Substitutions in a minibinder against a GK1464-like protein

The target is a GK1464-like domain-containing protein from Bacillales: MDFISREAIIREMTESLPSMIDQYELEDIGVFEEEGEDDRYYFGFTIRKNGDVYMIHQPFKKNHEGKLAPIDSKWVIECDEGDSTGYNNLDDVFDYIKEGIKH

The starting minibinder has 85 residues: NRVRPRRIELEDLPPGFSVILDLELHDNGDVKVVISITYDEGGVERVRRAVFELNMPEENLPKLLRAIARQARKVVREIVERLNQ

In silico complex, binder last:
């Protein structure tokens, strides 16, 4: 488990935004971080696509130095009816988001 | 180099809930939004925070803030449902 600084995580996520916008045809995107209980921390994206807003995140564990390691490599999609978990990568996340649109 | 702080308190929340958005607006287009959801659980005050940091045209800020507020209301509803079990 490799612990890295908050700043490094934010930098990597920020650097990925242009490619995500292009690849997934996003209207807006931002990086967010959220404190959890105990040593939990969450990093994620706020995404606007086709007028709808989605929030997705990955869980991290914080050590005594304030550095962070991912608990797993899976994404969580935050939904009105409850979180949808177990997405192995962003392609799977955006496949779910696209499938959620009925028509 | 100026920072223009703004504070937005969401209205129409369930009793015992507070959602505050603290904004830092910078002249260079940098925006920081700190969201604090505060509620009581069994006599203990709980706070759930999120931080957004981005650079964007100020004209897009109202749409994004409305979307953030809507998602915060969803989180509040989820907490209420959990507490009512």
């Amino acid at each position: 488990m490799d612990f890295i600084s908050r700043e490094a995580i934010i930098r990597e996520m920020t650097e990925s935004l242009p490619s995500m916008i292009d690849q997934y045809e996003l209207e807006d995107i931002g990086v967010f971080e959220e404190e959890g209980e105990d040593d939990r921390y969450y990093f994620g994206f706020t995404i606007r696509k086709n007028g709808d807003v989605y929030m997705i995140h990955q869980p991290f564990k914080k050590n005594h130095e304030g550095k962070l390691a991912p608990i797993d490599s899976k994404w969580v999609i935050e939904c009105d009816e409850g979180d949808s978990t177990g997405y192995n990568n962003l392609d799977d996340v955006f496949d779910y988001i696209k499938e959620g649109i009925k028509h | 180099n100026r920072v223009r702080p703004r504070r937005i308190e969401l209205e129409d929340l369930p009793p015992g809930f507070s959602v505050i958005l603290d904004l830092e607006l910078h002249d260079n287009g940098d925006v920081k939004v700190v969201i604090s959801i505060t509620y009581d659980e069994g006599g203990v005050e709980r706070v759930r925070r999120a931080v957004f940091e981005l650079n964007m045209p100020e004209e897009n800020l109202p749409k994004l803030l409305r979307a953030i507020a809507r998602q915060a209301r969803k989180v509040v509803r989820e907490i209420v449902e959990r507490l009512n079990q």

The target site lies mostly on β-strands. It includes an acidic stretch from E27 to E37, with V31 and F32 midway, and a neighbouring surface of T46, R48, V53, M55 and H57. A loop adds E78, D80 and D83, and a helix contributes R6 and I10. All structures and outcomes here are computed, and none has been checked by experiment.

The starting design is our first reference, meaning the best design so far. The prediction cannot place it reliably on the target.

Round 1, A50→H/E53→W/Q71→F, comes out behind in the prediction. It puts bulky rings on the binder's fourth strand and first helix, but yields no trustworthy pose to explain the result.

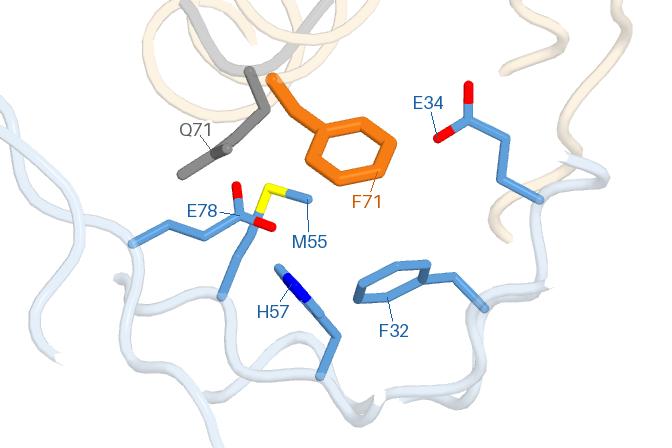
Q71→F near target F32, E34, M55, H57 and E78, with the old side chain overlaid in gray, the new one in orange and target residues in blue. Here and below, any dashes link polar atoms that lie close in one sampled model; the description keeps to bonds found in a majority of the models.

Round 2 tries R49→M/F52→L/Q71→N, a poorer predicted binder. The strand loses a positive charge and an aromatic ring, and the helix amide shortens. Placement remains uncertain.

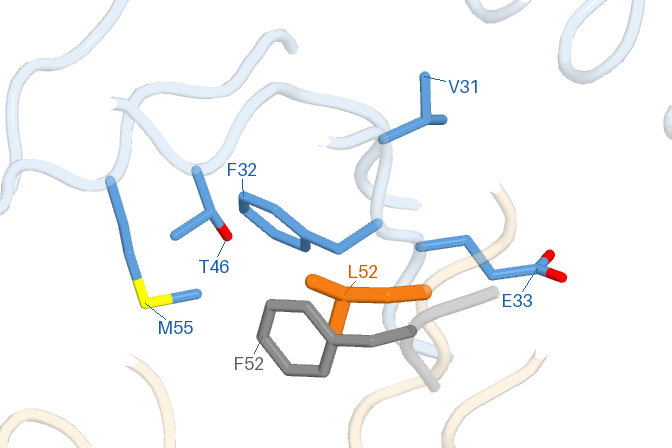
F52→L beside target V31, F32, E33, T46 and M55.

With V51→R/F52→L, round 3 also falls behind. Arginine replaces a β-branched residue well suited to a strand, though without a dependable pose neither substitution can be tied to a contact.

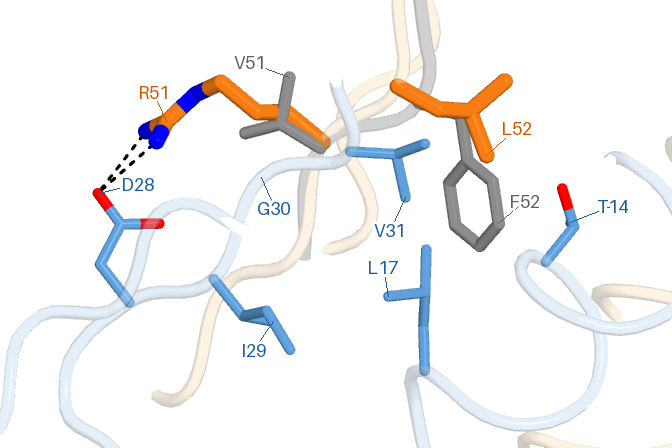
V51→R/F52→L overlaid near target T14, L17 and D28 through V31.

Round 4, V51→A/F52→V, gives a poorer predicted binder. Both strand positions lose hydrophobic surface, and the complex is still unsettled.

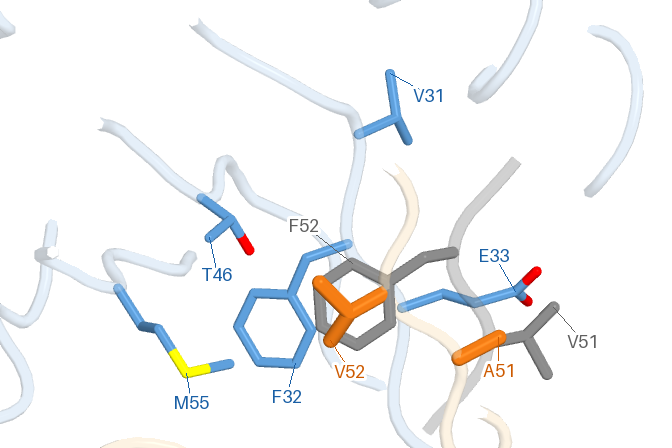
V51→A/F52→V with target V31, F32, E33, T46 and M55.

In round 5, V51→N/A67→W trails the reference. A polar strand residue and a large helix side chain together produce no convincing arrangement on the target.

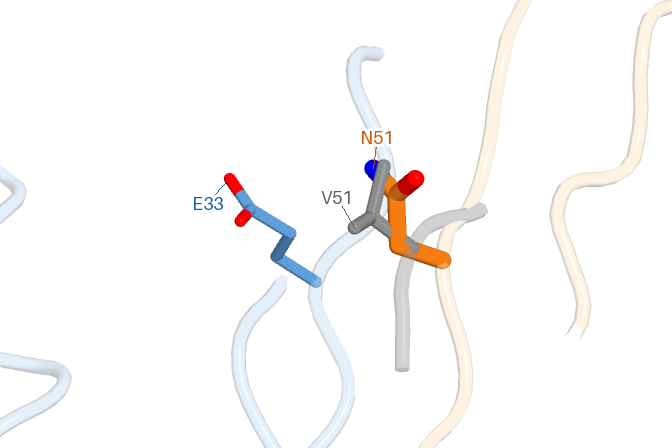
V51→N next to target E33.

Round 6 brings R48→H/E78→R, and the prediction puts it behind. Positive charge effectively moves from the binder's strand to its helix, with the pose still in doubt.

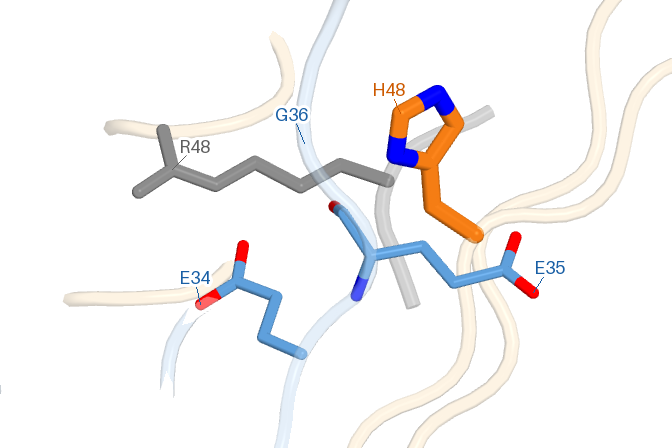
Binder R48→H beside target E34, E35 and G36.

Round 7, V51→K/A67→W, is a poorer predicted binder, again without reliable placement. It shares its tryptophan with round 5, but both rounds also replace binder V51, so the effects cannot be separated.

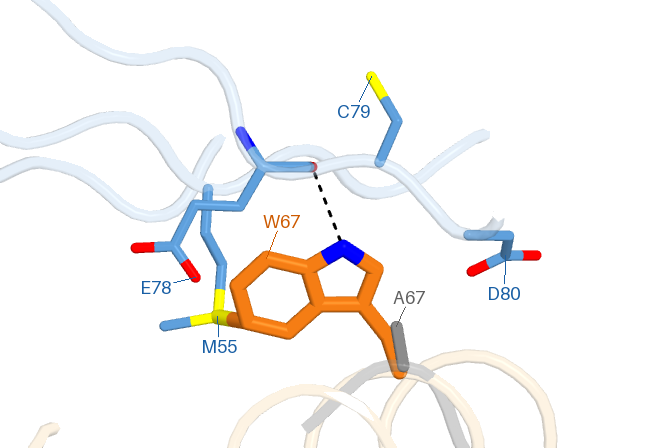
A67→W overlaid near target M55, E78, C79 and D80.

L10→I/L21→M/R77→E, in round 8, comes out behind. Conservative changes in a binder loop and the second strand accompany a charge reversal on the helix. Added negative charge may suit this acidic site poorly, but there are no credible contacts to check.

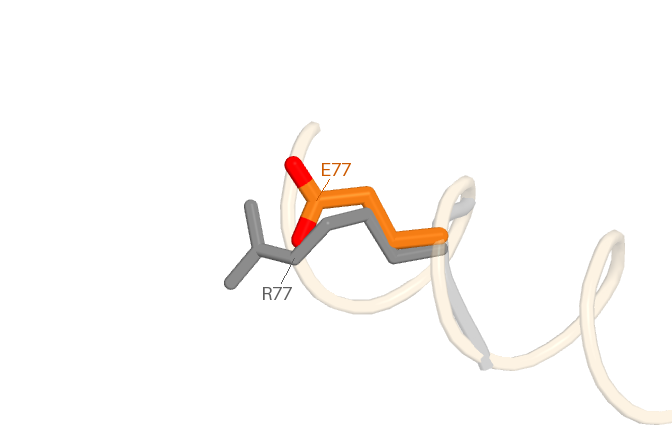
R77→E in overlay, with no target residue near enough to draw.

Round 9 tests R48→N/R77→N and yields a poorer predicted binder. Neutral amides replace arginines, which could weaken attraction to the site, although this pose is also too uncertain to interpret. The starting design remains the reference.

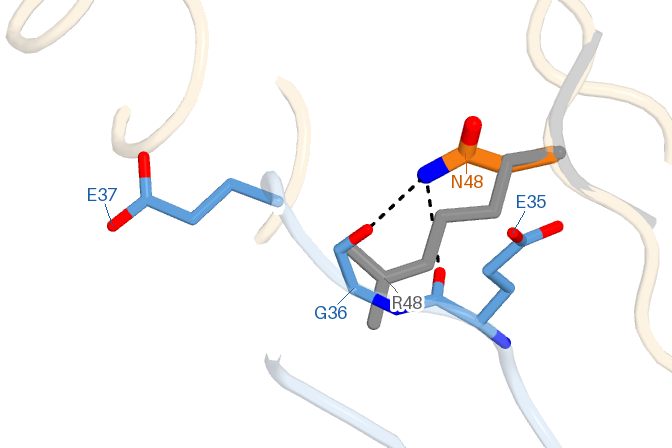
Binder R48→N overlaid beside target E35, G36 and E37.

Round 10, V51→I/N60→R/Q71→R, comes out far ahead in the prediction. The binder now has a well-defined pose. Its I51 rests against target E33, and their backbones hydrogen-bond as paired β-strands do. On the helix, binder R71 forms salt bridges with target E34 and E78 and lies against target M55. Arginine suits such a spot, with an aliphatic stem for the methionine and a charged tip for the carboxylates.

Binder R60 pairs with target D28 and makes a backbone hydrogen bond with target R48, despite bringing like charges close. The arginines plausibly anchor the helix while isoleucine supports the strand, but their separate contributions are unknown. All three substitutions enter the new reference.

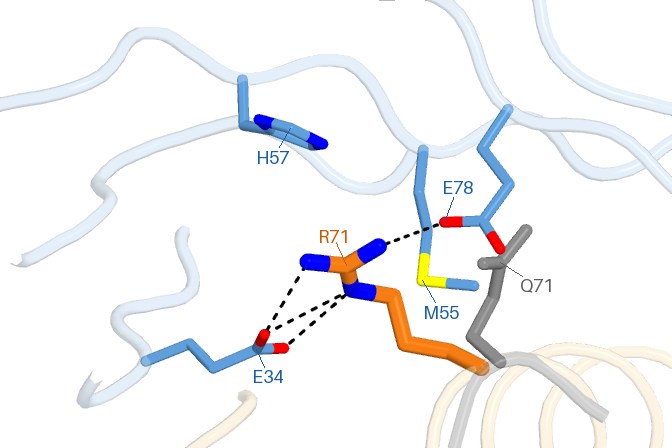
Q71→R overlaid among target E34, M55, H57 and E78.

Round 11 introduces F52→T/M56→P and gives a better predicted binder. Binder F52 lay against target F32 and M55. Threonine keeps the F32 contact and hydrogen-bonds to target T46 and the backbone of target V31. In the binder's loop, M56 touched target D28, whereas P56 and its neighbour P57 meet target R48.

The surroundings adjust too. Binder L54 and N55 take up contact with target D28, while binder R60 loses its salt bridge there and binder E53 loses its backbone pairing with target V31. The gain could come from the new polar contacts or from proline stiffening the loop. Both substitutions are carried forward.

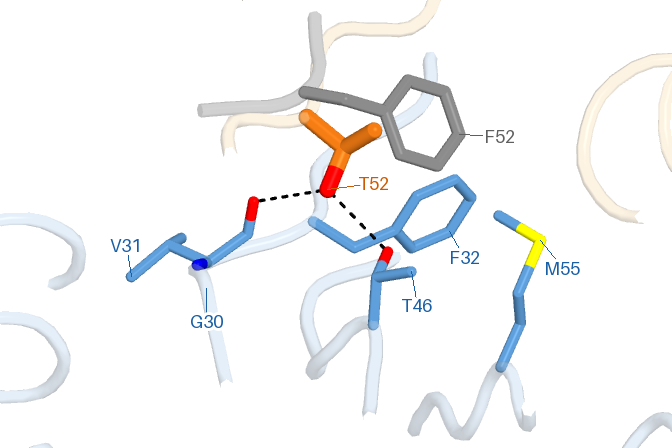
F52→T with target G30, V31, F32, T46 and M55.

In round 12, R48→Y/K74→L falls far behind. In the reference, binder R48 lies along target G36 and E37 and forms a salt bridge with the latter, while binder K74 pairs with target D83. Neither replacement is charged, and the pose becomes unreliable. At least one of these ionic contacts probably matters a good deal, and both original residues stay.

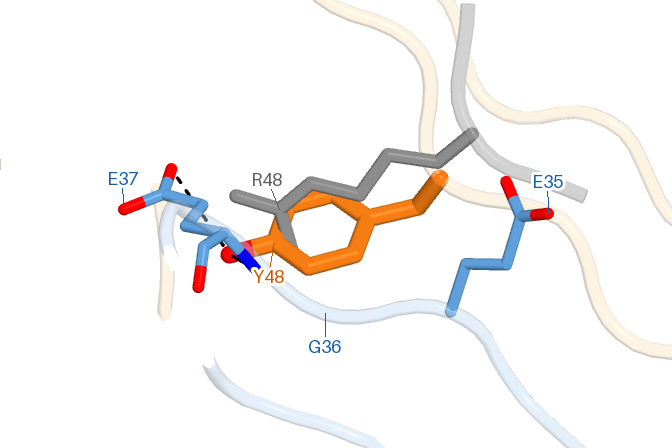
Binder R48→Y near target E35, G36 and E37.

Round 13, P56→V/L64→T/R70→K, finishes about level with the reference. Binder V56 touches target D28 where proline touched target R48. Binder L64 only grazed target T46 and V53, whereas T64 hydrogen-bonds to target R48. Binder K70 preserves the salt bridge to target D80 but drops the hydrogen bond to the backbone of target C79.

Binder E53 and R60 recover the bonds they lost in round 11, while binder L54 and N55 let go of target D28. Gains and losses seem to cancel, and the reference is unchanged.

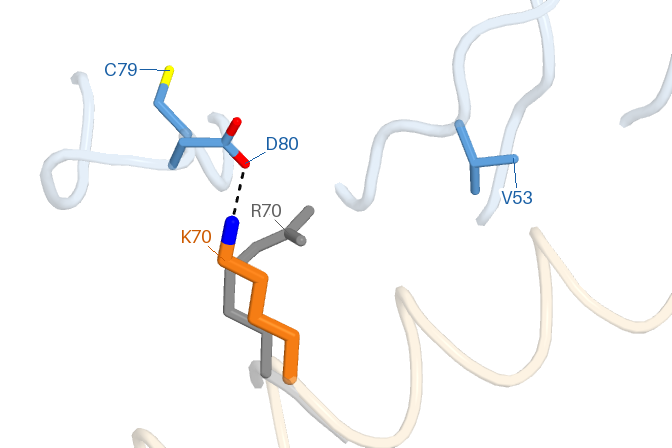
R70→K beside target V53, C79 and D80.

R49→N/R70→N/R71→N makes round 14 a far poorer predicted binder. Binder R49 had paired with the backbone of target E35, binder R70 with the carboxylate of target D80, and binder R71 with target E34 and E78. Now no dependable pose remains. Asparagine is short, neutral and generally less favorable in strands and helices, so lost reach, charge or local stability could each contribute. None of these substitutions is kept.

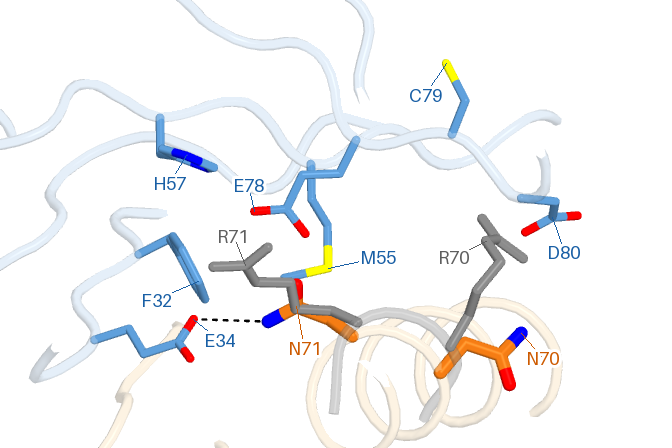
R70→N/R71→N with target E34, M55, H57, E78 and D80.

Round 15 combines T52→F/E53→Y/L64→T and comes out ahead in the prediction. Binder F52 gives up threonine's hydrogen bonds and again covers target F32 and M55. Binder E53 had scarcely reached target G30 and V31. Tyrosine there lies against target I10, V31 and E33, hydrogen-bonds to E33 and restores backbone pairing with V31. Binder T64 again hydrogen-bonds to target R48, although binder P56 loses its contact with that residue.

The tyrosine is a tempting explanation, since it adds packing and removes a carboxylate near an acidic strand, but it is not tested alone. This design becomes the reference.

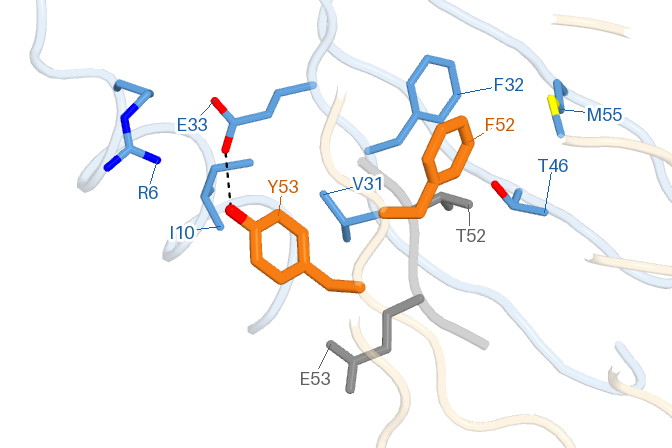
T52→F/E53→Y among target R6, I10, V31, F32, E33, T46 and M55.

Round 16, R70→K/R71→H, leaves the prediction essentially unchanged. Binder K70 retains the salt bridge to target D80. Binder H71 replaces the salt bridges to target E34 and E78 with hydrogen bonds and still touches target M55, suggesting that a full positive charge is dispensable there if those partners stay engaged. Binder E78 also comes near the like-charged target D83. The reference keeps its arginines.

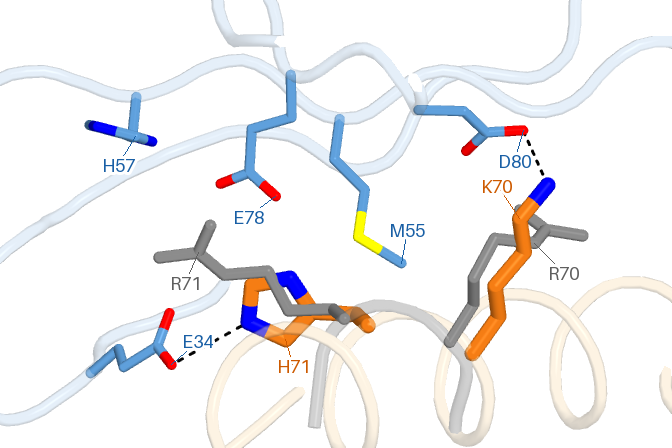
R70→K/R71→H with target E34, M55, H57, E78 and D80.

The best design overall is that of round 15, a far better predicted binder than the start, with a confidently modelled interface. It carries V51→I/E53→Y/M56→P/N60→R/L64→T/Q71→R: NRVRPRRIELEDLPPGFSVILDLELHDNGDVKVVISITYDEGGVERVRRAIFYLNPPEERLPKTLRAIARRARKVVREIVERLNQ

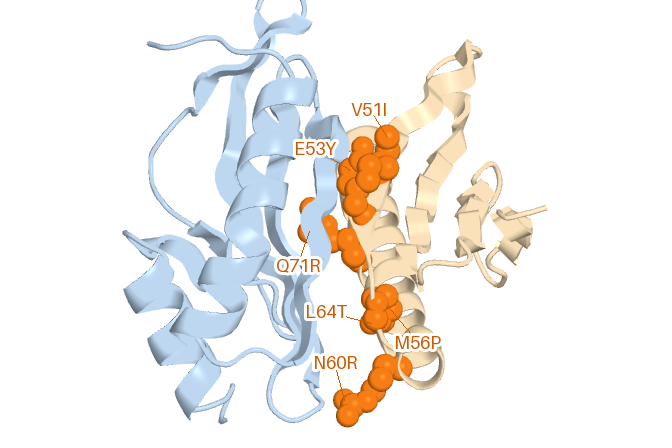
The final complex, with the target in pale blue, the binder in pale orange and side chains that differ from the start as orange spheres.

The predictions favor a binder strand that pairs with the target backbone, using binder positions 49, 51 and 53 against target E35, E33 and V31. A β-branched hydrophobe, isoleucine, suits binder position 51, and tyrosine at 53 offers both packing and a hydrogen bond. Binder position 52 accommodates phenylalanine or threonine against target F32.

Along the binder's helix, they favor nonpolar A67 and I68 over target V53 and M55, with T64 available to hydrogen-bond to target R48. Around this centre, long basic side chains meet the acids: binder R48 and R82 reach target E37, while binder R60, K63, R70 and K74 reach target E27, D52, D80 and D83, respectively. Binder position 71 is best given a side chain that engages both target E34 and E78. Arginine does so, and histidine there with lysine at 70 fares about as well.

The changes to avoid are those that strip several of these basic residues at once. Uncharged replacements at binder 48 and 74 together, or at 49, 70 and 71 together, bring large losses in predicted binding and leave no reliable pose.